# Mutations in a minibinder against an AraC effector-binding domain

The starting design was a 93-residue minibinder directed at a bacterial AraC effector-binding domain-containing protein. It had no well-defined position on the target, as no placement could be predicted with confidence. All structures and binding outcomes described here were estimated by computation, and none was measured.

Target sequence: MEPVGFVTNPEYRLVGVQRRIRLDTADWTALWNGEYAPRMADVEASGEGDACLGCYFSTGETALVDFVMGKPARADAHPAEGLVLRDVPAANYAVFECSMSEIARTWRAIYSEWFPGSGLMEDESAPCIEQFRPGCHEGSVPVRIFVPVIIPEA

Starting sequence: MIEDEVEEIFKKLREARDEAAEEFPDLDTFRIPGVKVEYNGKRLIFNVFINKESKKIAVMVAVREGGKRKYYQFVAEDDEELREQLRELLEKV

Each new design was made by mutating the best design so far and was then compared with it.

## I45->Y and Y71->E

Next to the starting design, the variant with I45->Y and Y71->E was predicted to bind worse. The mutations put an aromatic ring on the binder's third strand and replaced another with an acid on its fifth. Neither complex was reliably modelled, so contacts could not explain the loss. Both mutations were discarded.

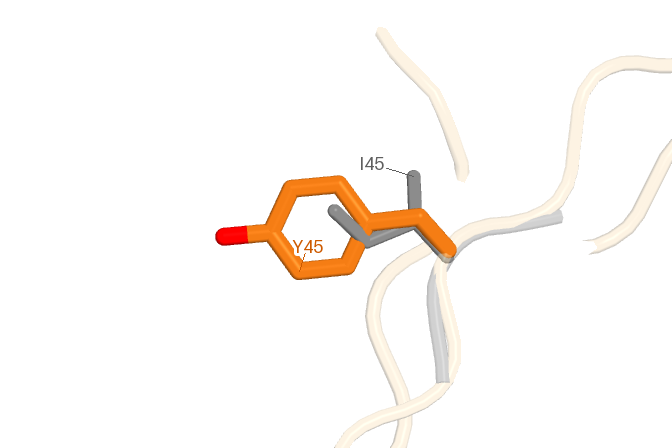
The I45->Y site, with the old binder laid onto the new pose and no target residue near enough to draw; close-ups show old side chains in gray, new ones in orange and target residues in blue. Only one of the repeated predictions is pictured each time, with dashes for its possible hydrogen bonds; the description keeps to bonds found in a majority of the models.

## Y71->R

When Y71->R was tried alone, modelled binding dropped. A long, positively charged side chain left the binder's placement as uncertain as before, with no dependable contacts to compare. The starting design was retained.

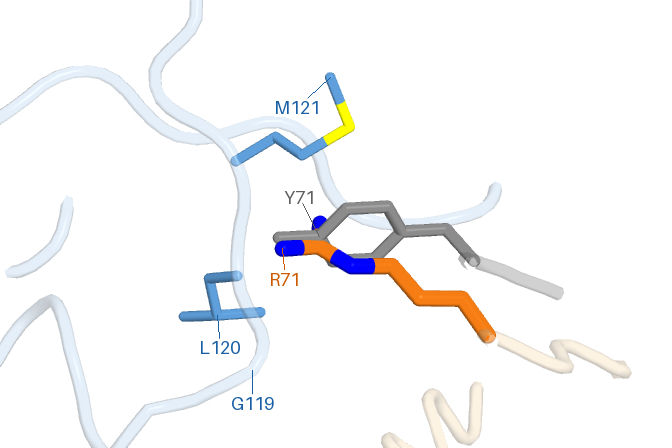
Y71->R with target residues G119, L120 and M121.

## R31->H and F74->Y

The predicted affinity with R31->H and F74->Y was an improvement over the starting design, and the binder now took up a defined position. H31, on the first strand, packed against the target's F6, while Y74, on the fifth, only grazed the target's P152. A compact imidazole may suit the exposed phenyl ring better than a flexible arginine, but the two mutations were never separated, so neither could be credited alone. Both were carried forward.

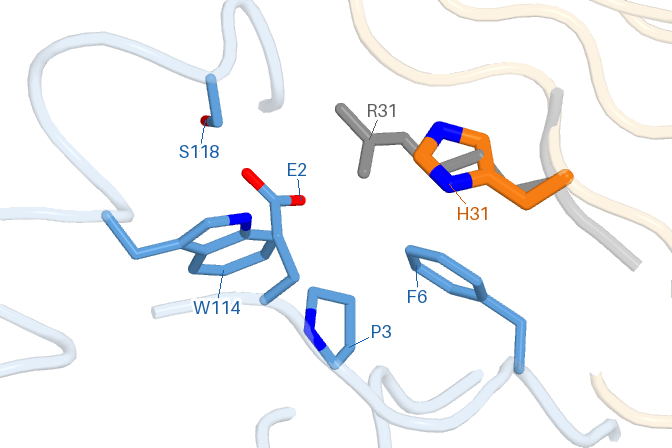
R31->H with target residues E2, P3, F6, W114 and S118.

## N47->H

Compared with the best design so far, the N47->H variant was expected to bind far worse. N47, on the third strand, had hydrogen-bonded to the backbone of the target's S118 and rested against its L120. With histidine, the complex could no longer be placed reliably. A bond to backbone demands a precise distance and angle, which the bulkier ring probably could not reproduce. Asparagine was kept.

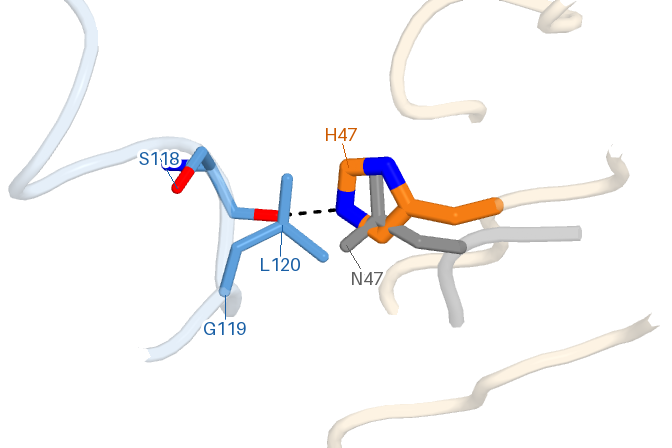
N47->H with target residues S118, G119 and L120.

## Y71->I

With Y71->I, computed binding fell steeply. The tyrosine had lain against the target's M121, whereas the isoleucine variant had no settled position. Hydrophobicity alone was apparently insufficient, perhaps because a short, branched side chain could not reach along the methionine. The mutation was rejected.

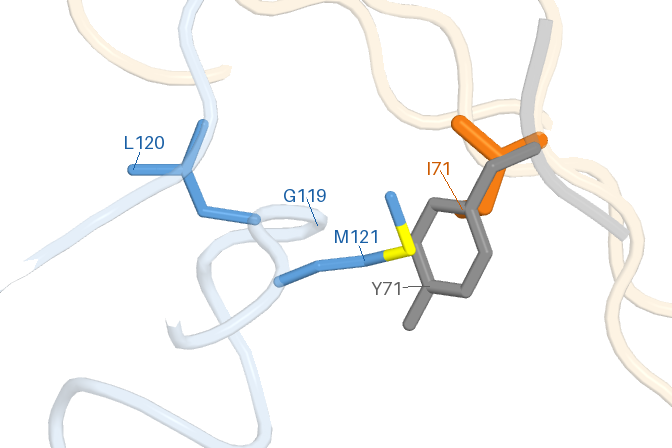
Y71->I with target residues G119, L120 and M121.

## F49->L

The predicted affinity of F49->L marked a large decline from the best design so far. From the third strand, F49 had touched the target's F6, L120 and I151, bridging hydrophobic residues far apart in sequence. Leucine left the binder's placement uncertain, plausibly because it is smaller and lacks the flat face needed to span this patch. Phenylalanine stayed.

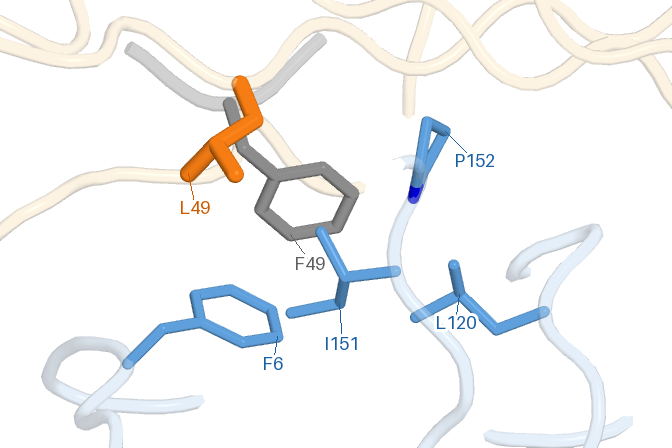
F49->L with target residues F6, L120, I151 and P152.

## D28->N

Next to the best design so far, the D28->N variant was predicted to bind better. The aspartate, in a binder loop, had only brushed the target's F6 and T8. Asparagine packed against V7 and T8 of that target strand and hydrogen-bonded to the T8 backbone. An amide has nearly the shape of a carboxylate, but it can donate hydrogen bonds and costs less to shield from water, which probably allowed the closer approach. N28 was adopted.

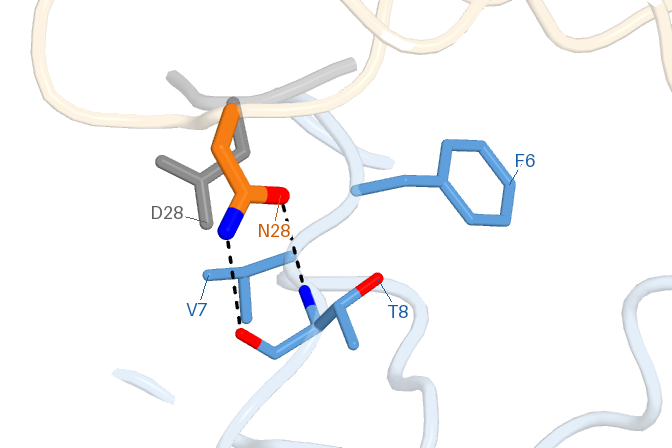
D28->N with target residues F6, V7 and T8.

## D26->Q

When D26->Q was tried, modelled binding dropped. D26, in the same loop, had formed a salt bridge with the target's R144, while the neutral glutamine made no lasting contact. The binder's L27 and T29 also lost their packing on the target's V4 and F6, respectively, although its K56 gained a contact with the target's A154. The charge pair may therefore have held the surrounding loop in place. Aspartate was retained.

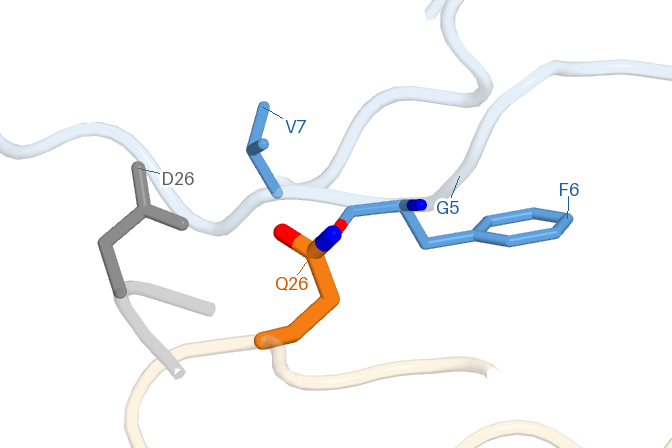
D26->Q, with the old binder laid onto the new pose, beside target residues G5, F6 and V7.

## F49->Y

The predicted affinity with F49->Y was a sharp decline from the best design so far. The binder lost its defined position, leaving no trustworthy counterpart to the phenylalanine's contacts with the target's F6, L120 and I151. Tyrosine adds only a hydroxyl, which suggested that this greasy patch had little room for it or no partner to offer it. The mutation was dropped.

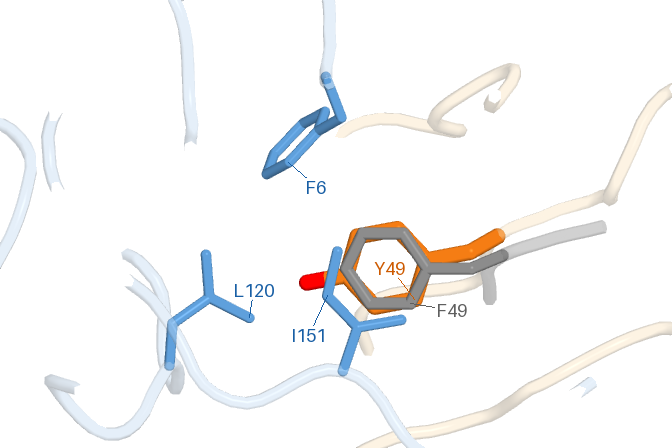
F49->Y with target residues F6, L120 and I151.

## V59->T

Relative to the best design so far, the V59->T variant was expected to bind better. Both residues, on the fourth strand, made only glancing contact with the target's P152, so the contacts did not account for the gain. Threonine resembles valine in shape and is likewise comfortable in a strand. T59 was carried forward.

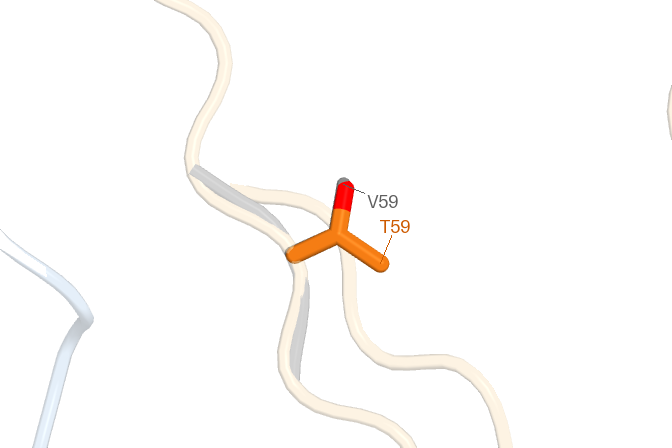
V59->T, with no target residue close enough to be drawn.

## D26->W and R69->V

With D26->W and R69->V together, computed binding fell. W26 packed against the target's V7, V95 and R144 but gave up the salt bridge. On the fifth strand, R69 had hydrogen-bonded to the backbone of the target's P116, and valine made no stable contact in its place. The binder's L27 also came away from the target's V4 and V95, and its T29 lost a main-chain hydrogen bond with the target's F6.

The new aromatic packing apparently did not repay these losses, though the cost could not be divided between the mutations. Neither was kept.

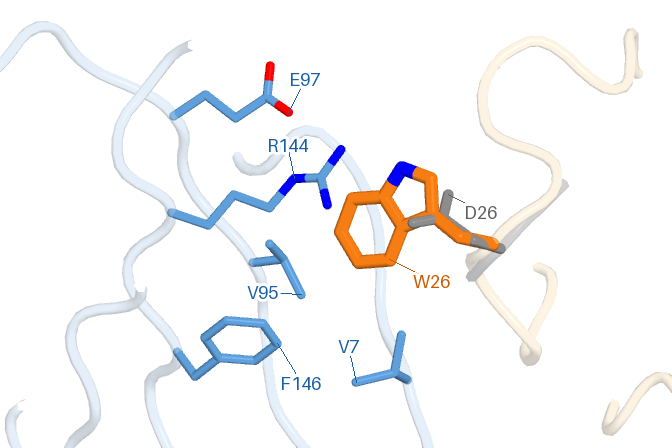
D26->W with target residues V7, V95, E97, R144 and F146.

## F24->L

The predicted affinity of F24->L showed no real departure from the best design so far. In this binder loop, leucine rested on the target's V4 as phenylalanine had. A contact with one small aliphatic residue seemed to need no aromatic ring, unlike the broad patch beneath the binder's F49. With nothing gained, F24 remained.

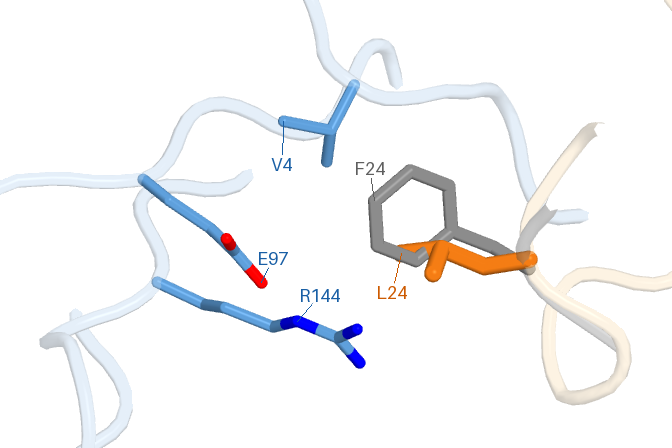
F24->L with target residues V4, E97 and R144.

## F49->Y in the T59 background

Next to the best design so far, which now carried T59, the F49->Y variant was predicted to bind far worse. This time the complex could be modelled, but the binder had shifted. Y49 kept the contact with the target's I151 and reached P152, while losing F6 and L120. The binder's D26 salt bridge broke, and its F24 and L27 left the target's V4 for F6 and I151, respectively. The binder's I45 newly met the target's G117.

The rearrangement supported the inference that the hydroxyl did not fit the original patch. F49 was again retained.

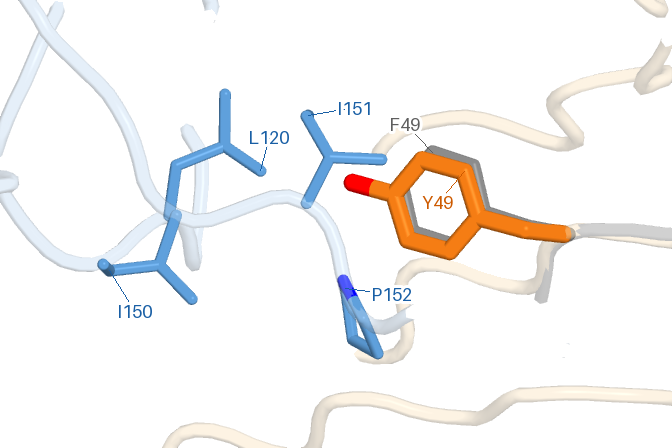
F49->Y, with the old binder laid onto the new pose, beside target residues L120, I150, I151 and P152.

## T29->L

When T29->L was tried, modelled binding rose. Like threonine, leucine on the first strand packed against the target's F6 and shared a backbone hydrogen bond with it, as paired strands do. Elsewhere, the binder's N28 gained a further hydrogen bond to the target's T8 and its K56 reached the target's A154, while its V75 lost contact with the target's E153. The larger, nonpolar side chain may have covered the phenyl ring better and helped seat the adjoining loop. L29 was adopted.

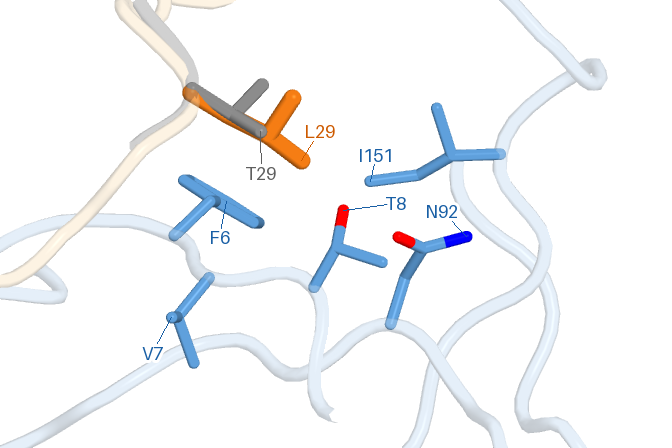
T29->L with target residues F6, V7, T8, N92 and I151.

## A58->P and Y71->R

The predicted affinity with A58->P and Y71->R was about level with the best design so far. On the fourth strand, P58 added the target's I151 to the P152 contact that alanine had made. R71 lay against the target's M121 as tyrosine had, and the binder's N28 gained a backbone hydrogen bond with the target's F6.

Arginine's long aliphatic stem may supply the reach that isoleucine lacked. However, Y71->R alone had lowered predicted binding in the starting design, and here a loss could have been masked by the proline. Neither mutation was carried forward.

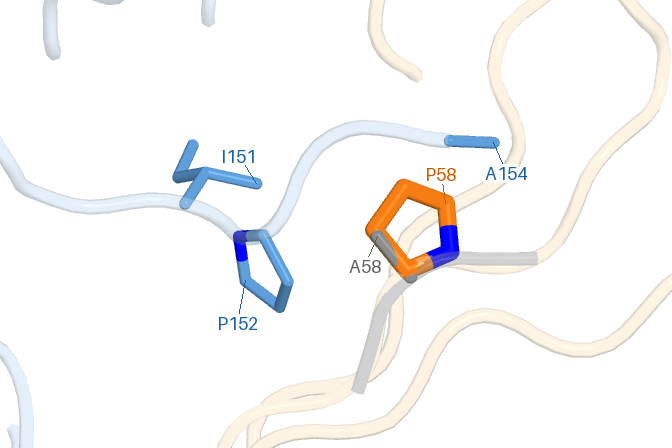
A58->P with target residues I151, P152 and A154.

## G34->H

Compared with the best design so far, the G34->H variant was expected to bind far worse. The loop glycine had made no persistent contact, whereas histidine packed on the target's S118 and hydrogen-bonded to the backbone of G117 and S118. The binder's L29 also reached the target's V7 and N92, and its N28 gained a backbone bond with the target's F6.

Against this, N28 lost a hydrogen bond to the target's T8, and the binder's I45 and N47 lost their packing on the target's G119 and L120, respectively. The added side chain may have pushed the third strand away, or strained a loop that relied on glycine's flexibility. G34 was kept.

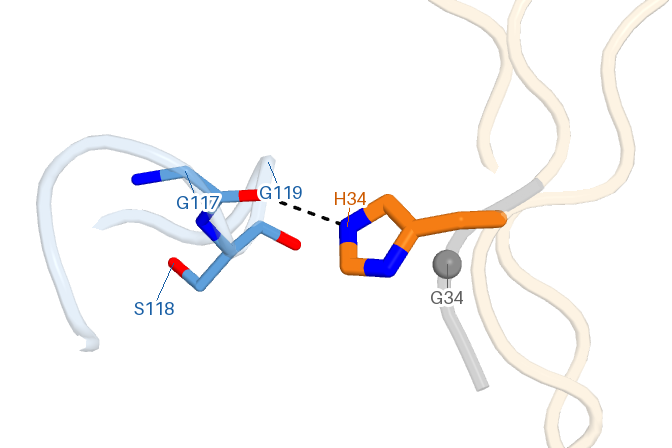
G34->H with target residues G117, S118 and G119.

## The final design

The best design overall carried D28->N, T29->L, R31->H, V59->T and F74->Y. It had a confidently modelled interface and was predicted to bind far better than the starting design.

Final sequence: MIEDEVEEIFKKLREARDEAAEEFPDLNLFHIPGVKVEYNGKRLIFNVFINKESKKIATMVAVREGGKRKYYQYVAEDDEELREQLRELLEKV

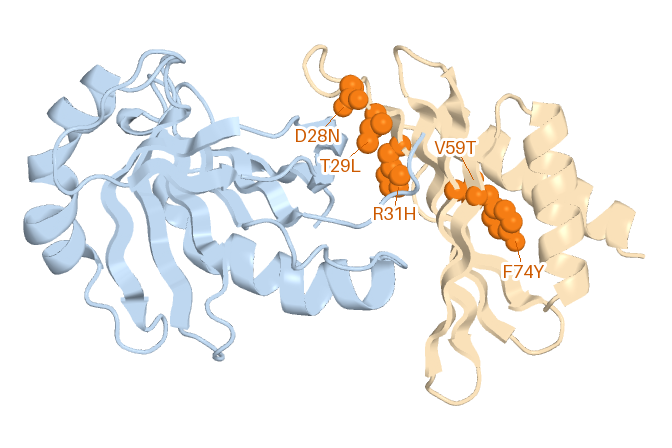
The final complex, with the target in pale blue, the binder in pale orange and side chains that differ from the start as orange spheres.

## What the predictions favored on this target

The predictions favored a binder that covered the hydrophobic patch formed by the target's F6, L120 and I151. Binder position 49 needed phenylalanine, since both leucine and tyrosine were heavily penalized. L29 and H31 flanked the target's F6, with L29 also pairing to its backbone. The binder's L27 lay across the target's V4, G5, V7 and V95, and either phenylalanine or leucine served at binder position 24.

Around this core, the models favored small polar side chains with specific partners: aspartate at 26 for the target's R144, asparagine at 28 for its T8, and asparagine at 47 for its S118 backbone. Binder position 71 appeared to need reach toward the target's M121, with tyrosine the best-supported choice. The binder's A58, M60, Q73 and V75 surrounded the target's P152, although their individual importance was not isolated. Threonine was preferred to valine at 59 for reasons the contacts did not reveal.

The changes to avoid were removing the charge at 26, shrinking or hydroxylating the ring at 49, placing a short branched residue at 71, and introducing histidine at 34 or 47 beside the target's G117 to L120. New contacts did not raise predicted affinity when they came at the expense of these established ones.